Q: Which surface of the target, a bacterial limonene-1,2-epoxide hydrolase, does this 72-residue helical minibinder cover?

Target: MSRTPIEIAETFFAHWTADRMEDGLAMLADDVLYDNVPFPDIVGRDGVRQFHVDFGFGKNFRAEFRVVNIAVSGNVVLSERVDVFFHSSGGTITLPVMGTLTIENGMITVWRDYFDPTDFERQLSLIKR

Starting binder: SNEEIREELRSLLYRLQNMDPDDEEELEEIYDELEEIAEESMDEMDFGQLFLFAYAMYIVRNRLKKIEERRQ

Backbone model:
Amino acid sequence: MSRTPIEIAETFFAHWTADRMEDGLAMLADDVLYDNVPFPDIVGRDGVRQFHVDFGFGKNFRAEFRVVNIAVSGNVVLSERVDVFFHSSGGTITLPVMGTLTIENGMITVWRDYFDPTDFERQLSLIKR
Amino acid sequence: SNEEIREELRSLLYRLQNMDPDDEEELEEIYDELEEIAEESMDEMDFGQLFLFAYAMYIVRNRLKKIEERRQ
Repeated sequence: MSRTPIEIAETFFAHWTADRMEDGLAMLADDVLYDNVPFPDIVGRDGVRQFHVDFGFGKNFRAEFRVVNIAVSGNVVLSERVDVFFHSSGGTITLPVMGTLTIENGMITVWRDYFDPTDFERQLSLIKR
Repeated sequence: SNEEIREELRSLLYRLQNMDPDDEEELEEIYDELEEIAEESMDEMDFGQLFLFAYAMYIVRNRLKKIEERRQ
């Protein structure tokens, strides 16, 4: 079934929001560029998996990627989101994000997010280990 | 101190952003620094510091893995 870039992006965000990490990962190209812009790039689906497992997904963290506005330019989907991360202790992080997803042949080849890394780190530091 | 750990981790991430990603010697140096931080401070880190640590360690491991794959 052929899907538009926006439909692919919305499905991708929905998988993460439903805590279906492996379903989200399956939408990434094998050589995906994962670009948290304030930090070094991660290349490859396996790298993205390991990063999120190390962060605590599937264990003590889950997320909701809450889309506020979405648009498309050619094969690039642009999204304004509020990403909320939930820790099992009850702590939460609320992070405004602007992101892009590049869609090629129905797969995500670039996953790029712009956000305030100091604000993210500060909120994380408030969650009790 | 927590402030020293945070600044050290930020410095390591800065190095990773600005180095040749295939520089195995530099990667091994950063890996050793990260392991030393873990041995001395892992139980003291807050989640913000753990995020920085996990990111840095992941980048180092991912780059070293790619270098090893090219040797095969």

A: It covers the target's V37–V43 loop, a helix carrying F51 and F55, and the end of the chain from F120 to R129. The binder's third helix supplies most contacts, helped by its first. All structures and binding changes here are computational predictions, not observations.

Q: Each variant mutates the reference, the best binder so far. What does N62Q do, in helix 3, where the asparagine grazes target V43?

A: It is predicted to bind better and becomes the reference. The longer glutamine finds no steady partner, and binder Y55 stops packing against target N36, so the contacts leave the gain unexplained.

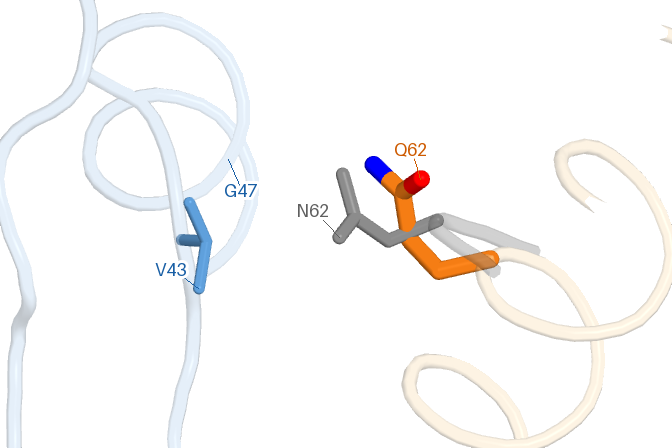
N62Q near target V43 and G47, with the old side chain gray, the new one orange and target residues blue. Dashes in these pictures mark polar contacts in a single prediction; the text counts only contacts that most of the models share.

Q: Binder F51, in helix 3, nestles among target F39, F51, F55, F120 and L124. What about F51I?

A: This variant is predicted to bind worse, and no reliable binding mode emerges. A shorter, branched side chain probably cannot fill this largely aromatic pocket as a flat ring does.

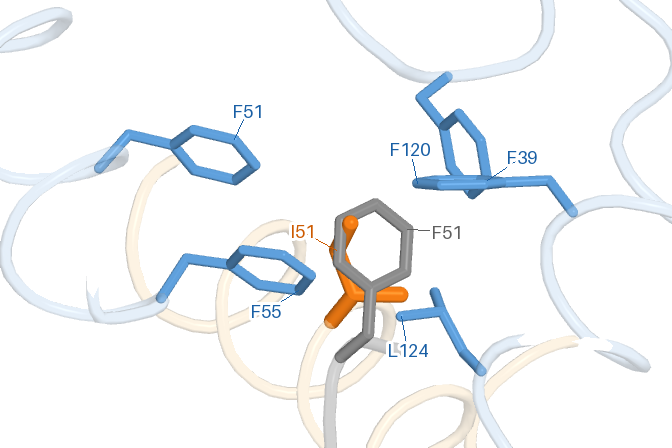
F51I with target F39, F51, F55, F120 and L124.

Q: In helix 1, binder Q17 hydrogen-bonds to the target's V37 backbone and touches its F39. And Q17Y?

A: The mutation is predicted to be tolerated, leaving the reference unchanged. Tyrosine keeps the bond and lies along target P38, F39 and P40. Binder Y55 gains a hydrogen bond to target N36, but it and binder L13 lose packing on target P40, so gains and losses may cancel.

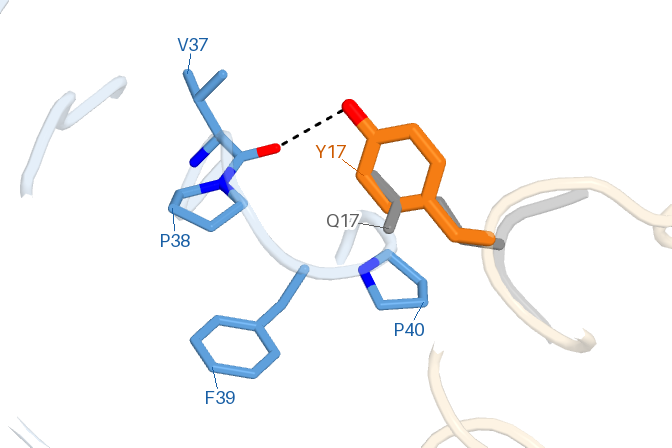
Q17Y beside target V37, P38, F39 and P40.

Q: What about L13M+L50G+F51Q? Binder L13 rests on target F39 and P40, L50 on target R129, and F51 in the aromatic pocket.

A: Together they are predicted to be damaging. The binder sits differently: its M13 has no steady contact, G50 skims target F55, and Q51 reaches only target F39, F55 and F120. A polar amide plausibly suits that pocket poorly, though any of the three could contribute.

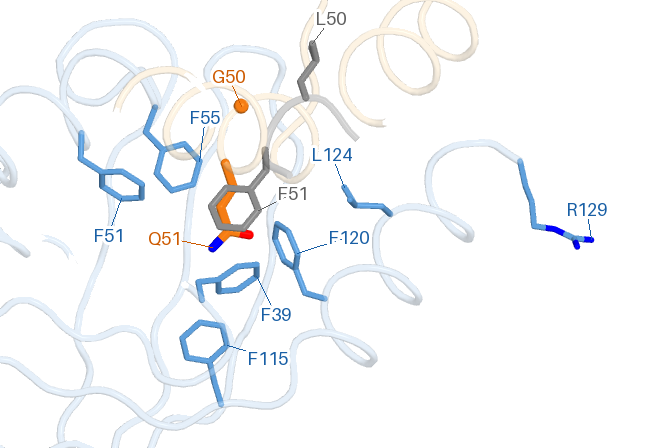
F51Q and L50G with target F39, F51, F55, F115, F120, L124 and R129.

Q: Binder R10 forms a salt bridge with target E121, F47 contacts target H87, L124 and I127–R129, and Y55 lies against target F39, P40, I42 and F51, hydrogen-bonding to the P40 backbone. How does R10E+F47I+Y55R fare?

A: It is predicted to bind far worse, with no trustworthy placement. Glutamate facing target E121 could be repelled, and arginine puts charge on a hydrophobic patch, but the effects cannot be separated.

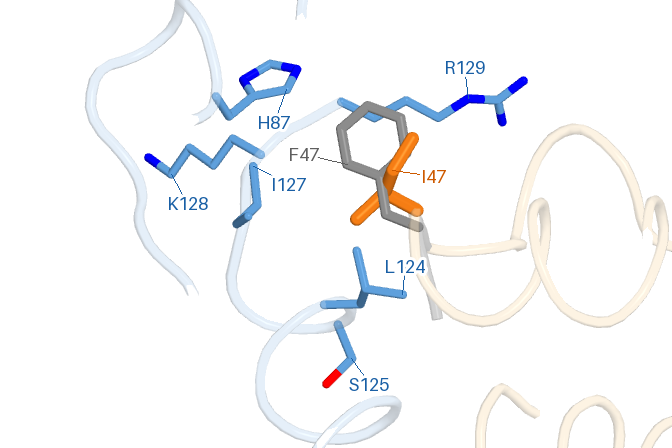
F47I, laid onto the earlier design's pose, with target H87, L124, S125 and I127–R129.

Q: And R6H+Q17V+F47S? Binder R6 also pairs with target E121, Q17 bonds to the target's V37 backbone, and F47 leans on the target's tail.

A: The combination is predicted to be severely damaging, again leaving the placement uncertain. Losing a salt bridge and a hydrogen-bonding side chain together might explain it, but no single mutation can be blamed.

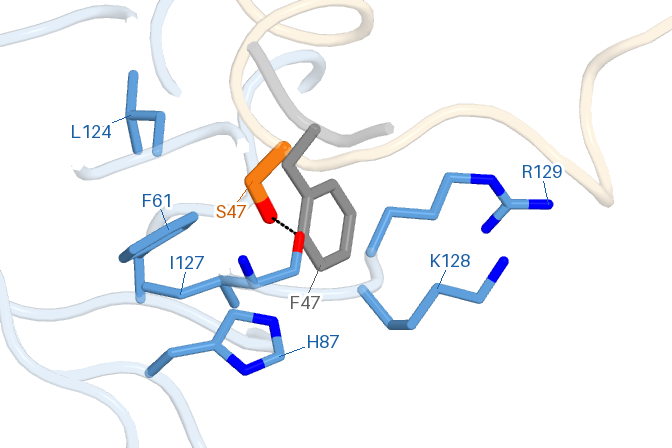
F47S with target F61, H87, L124 and I127–R129.

Q: What happens with Y55L alone, replacing the helix 3 ring that covers the target loop and bonds to its P40 backbone?

A: It is predicted to bind much worse, and no dependable complex forms in the model. Leucine has neither the hydroxyl nor the broad face, which this reference seems to need for anchoring.

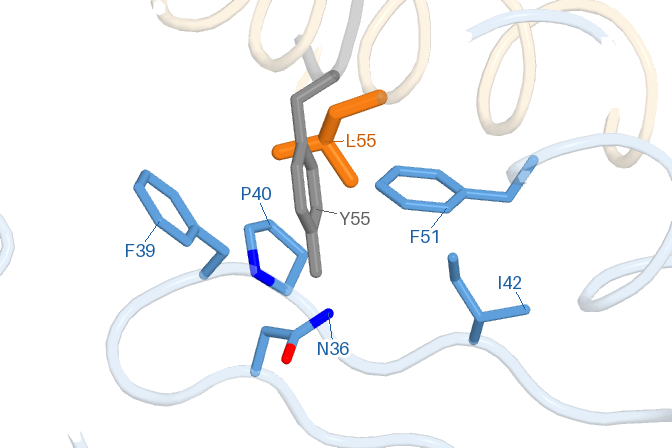
Y55L with target N36, F39, P40, I42 and F51.

Q: Consider D43Y+F51L+Y58I. Binder D43, in helix 2, brushes target R129, F51 fills the pocket, and Y58 touches target I42 and G47.

A: This set is predicted to bind worse. Binder Y43 still only brushes target R129, I58 meets target I42, Q50 and F51, and L51 stays in the pocket but loses target F39. Incomplete filling is a plausible cause, though not isolated here.

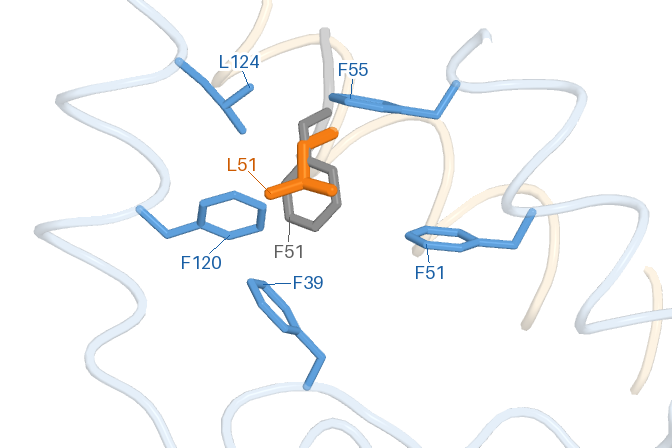
F51L among target F39, F51, F55, F120 and L124.

Q: What about F51Y, adding a hydroxyl to the binder ring that sits among the target's phenylalanines?

A: That mutation is predicted to be damaging. Tyrosine touches the same residues, so the contacts alone do not explain it. Burying a hydroxyl without a partner may be the cost.

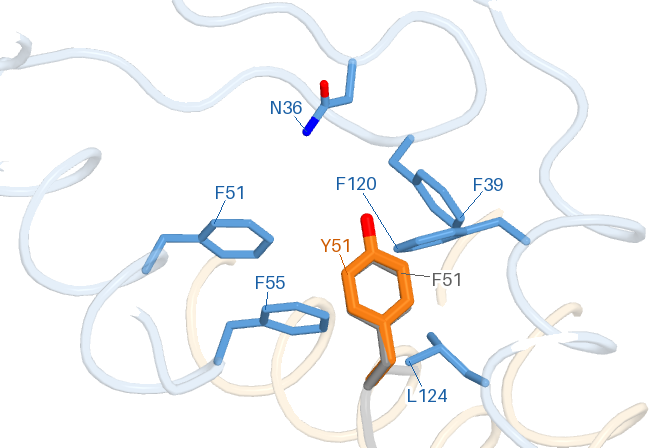
F51Y with target N36, F39, F51, F55, F120 and L124.

Q: And F47S alone? This phenylalanine, at the start of binder helix 3, contacts target H87, L124 and I127–R129.

A: It is predicted to bind far better, making it the new reference. Serine keeps contact with target L124 and hydrogen-bonds to the backbone of target I127 and R129. The bulky ring may have hindered the tail from settling. The earlier loss with R6H+Q17V+F47S therefore probably involved the helix 1 mutations.

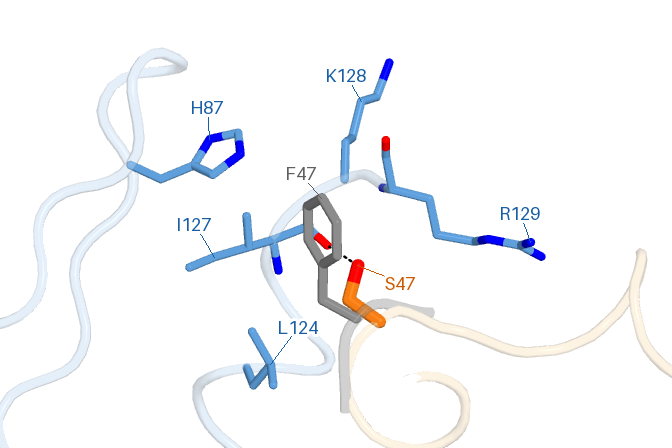
F47S beside target H87, L124 and I127–R129.

Q: With serine in place, what does Y55L do? The binder's tyrosine still covers target F39, P40, I42 and F51 and bonds to the P40 backbone.

A: It is again predicted to be heavily damaging. The binder shifts, its L55 touches target F39 and F55, and its R6 loses the salt bridge to target E121. Tyrosine apparently still holds this binder in position.

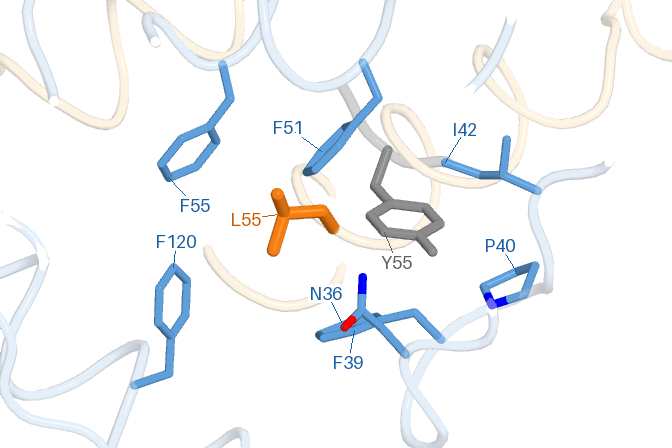
Y55L with target N36, F39, P40, I42, F51, F55 and F120.

Q: How about G48P+A54N+Y58L, all in helix 3? Binder G48 skims target E121, L124 and S125, A54 has no steady partner, and Y58 touches target I42 and Q50.

A: The trio is predicted to be strongly advantageous and is carried forward. Binder P48 packs against the residues glycine only skimmed, N54 meets target D54, and L58 adds target F51. Binder Q17 and I59 gain loop contacts, while R6 releases target E121 and D46 releases target S125. Proline may stiffen the helix's first turn and leucine may fit more snugly, but the credit cannot be divided.

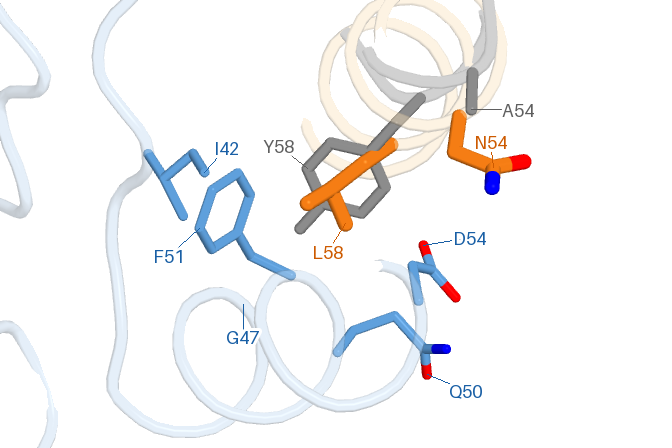
Y58L and A54N with target I42, G47, Q50, F51 and D54.

Q: Binder S47 touches target L124 and bonds to the tail's backbone. What does S47L do?

A: It is predicted to bind about equally well, so serine stays. Leucine trades the hydrogen bonds for packing on target F61, L124, I127 and R129, while binder P48 loses target E121. Those bonds thus seem replaceable, and serine's earlier gain may owe much to removing the ring.

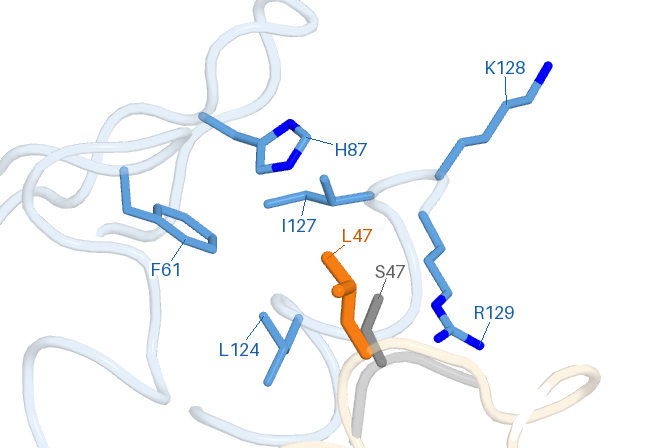
S47L with target F61, H87, L124 and I127–R129.

Q: And L13P+F51Y+R63K? Binder L13 sits on target F39 and P40, F51 occupies the pocket, and R63 just reaches target P40.

A: This variant is predicted to bind worse. Binder P13 and Y51 retain their contacts and K63 has no steady one, while binder Q17 loses target F39 and L52 loses target E121. F51Y was already unfavorable alone, and proline may also distort helix 1.

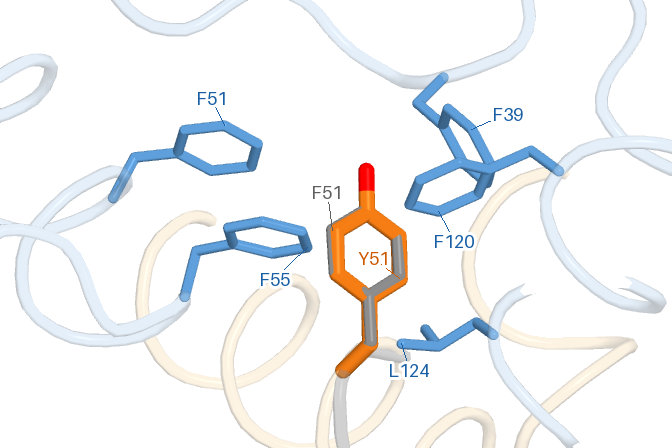
F51Y among target F39, F51, F55, F120 and L124.

Q: What does Y55L do in the present reference, where the tyrosine has the same loop packing and bond to target P40?

A: Here it is predicted to be tolerated, though it is not adopted. Leucine touches only target F39 and F51, and binder L13, Q17 and I59 each lose some loop contact. Perhaps G48P+A54N+Y58L steadies the binder enough to spare this anchor. A mutation's cost can depend on its surroundings.

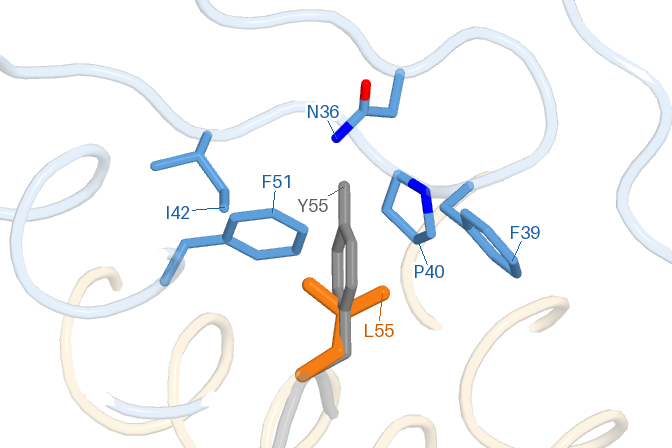
Y55L beside target N36, F39, P40, I42 and F51.

Q: Binder E44, in helix 2, makes only glancing contact with target R129. What about E44A?

A: The variant is predicted to bind much like the reference, which stands. Alanine is equally peripheral, suggesting that the charge contributes little.

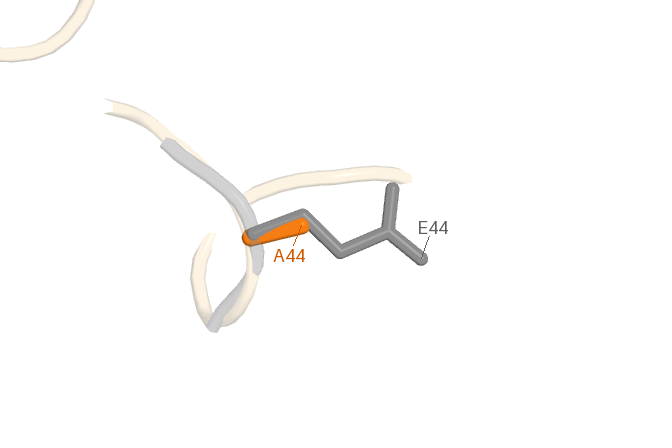
E44A, with no target residue close enough to be drawn.

Q: And L58M, where the binder's leucine fits against target I42, Q50 and F51?

A: It is predicted to bind worse. Methionine has the same neighbors, so the contacts give no explanation. Its more flexible chain may cost more to hold still.

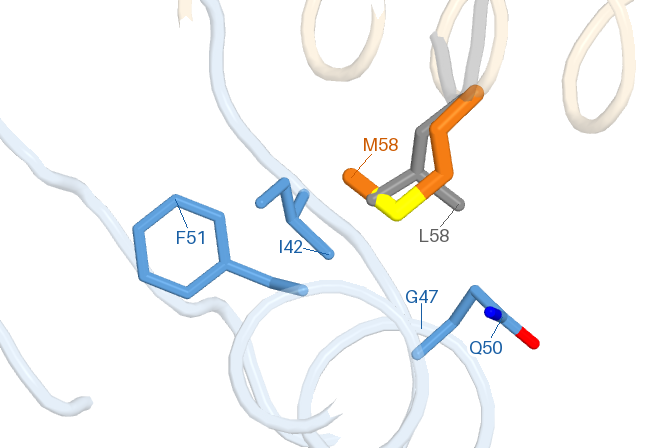
L58M with target I42, G47, Q50 and F51.

Q: How does D43I+S47P+L58F fare? Binder D43 grazes target R129, S47 bonds to the tail, and L58 meets target I42, Q50 and F51.

A: The predicted binding is far worse. Binder I43 has no steady contact, P47 keeps only target L124, and F58 exchanges target F51 for G47. Binder M42 and M45 lose their backbone bonds to target R129, and L50 loses its packing there. Proline cannot donate a hydrogen bond and may help release the tail, but its share is unknown.

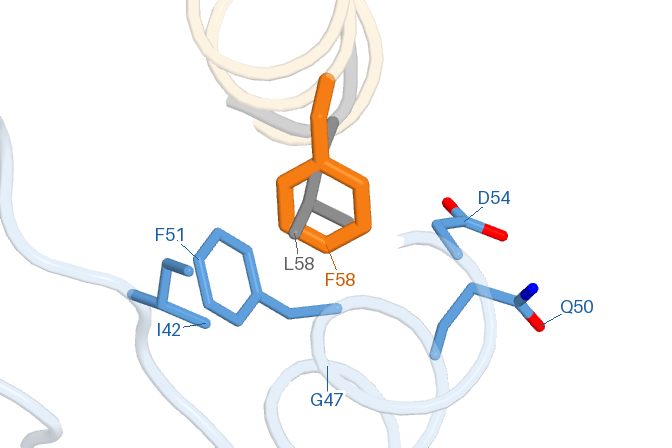
L58F with target I42, G47, Q50, F51 and D54.

Q: Binder Q17 bonds to the target's V37 backbone and rests on its F39 and P40. What about Q17K?

A: It is predicted to be tolerated, without displacing the reference. Lysine bonds to the backbone of target V37 and F39 and packs along P38–P40, while binder L16 gains target P40. As with tyrosine, extra contacts bring no evident benefit, perhaps because this edge is exposed to water.

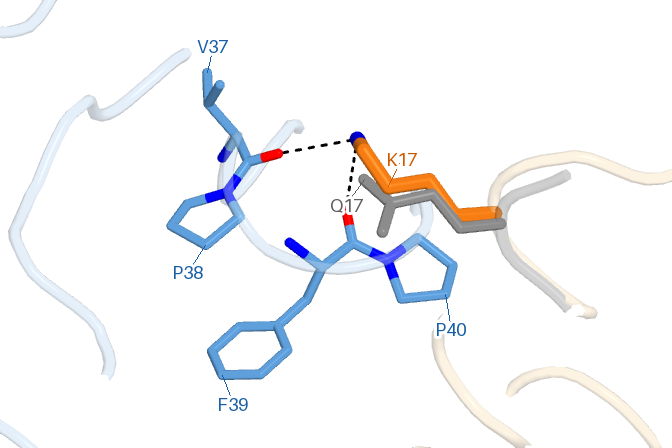
Q17K beside target V37, P38, F39 and P40.

Q: Which design is best overall?

A: The one carrying F47S+G48P+A54N+Y58L+N62Q, which is predicted to bind far better than the start, with a confidently modelled interface. In it, binder Q62 hydrogen-bonds to the target's V43 backbone.

Final binder: SNEEIREELRSLLYRLQNMDPDDEEELEEIYDELEEIAEESMDEMDSPQLFLFNYAMLIVRQRLKKIEERRQ

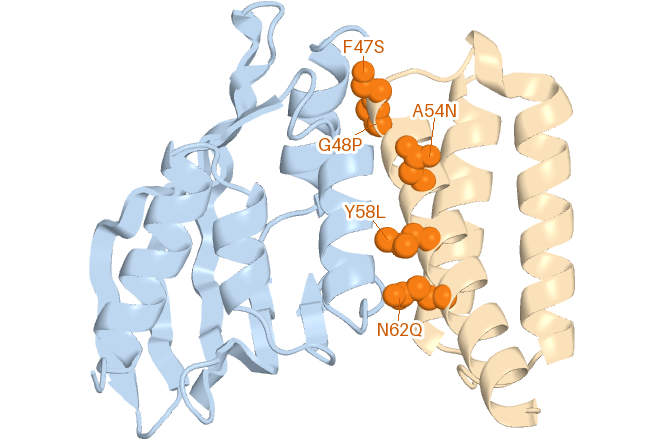
The whole final complex, with the target pale blue, the binder pale orange and side chains that differ from the start as orange spheres.

Q: What does this target want from a binder?

A: The predictions favor phenylalanine at binder position 51, filling the pocket of target F39, F51, F55, F120 and L124. Along the target loop they favor tyrosine at binder 55, replaceable by leucine only in the most improved background, and leucine over methionine at 58. Binder 17 accepts glutamine, tyrosine or lysine, all able to bond to the loop's backbone.

At the target's tail, they favor serine or leucine at binder 47, with binder M42 and M45 keeping their backbone bonds to target R129. Binder P48 and N54 are supported only together with L58. Binder R10 retains its salt bridge to target E121, though it is never tested alone.

They disfavor a bulky ring at binder 47 and aliphatic or polar replacements at 51, even tyrosine. Prolines at binder 13 and 47 appear only in variants predicted to bind worse, and warrant caution.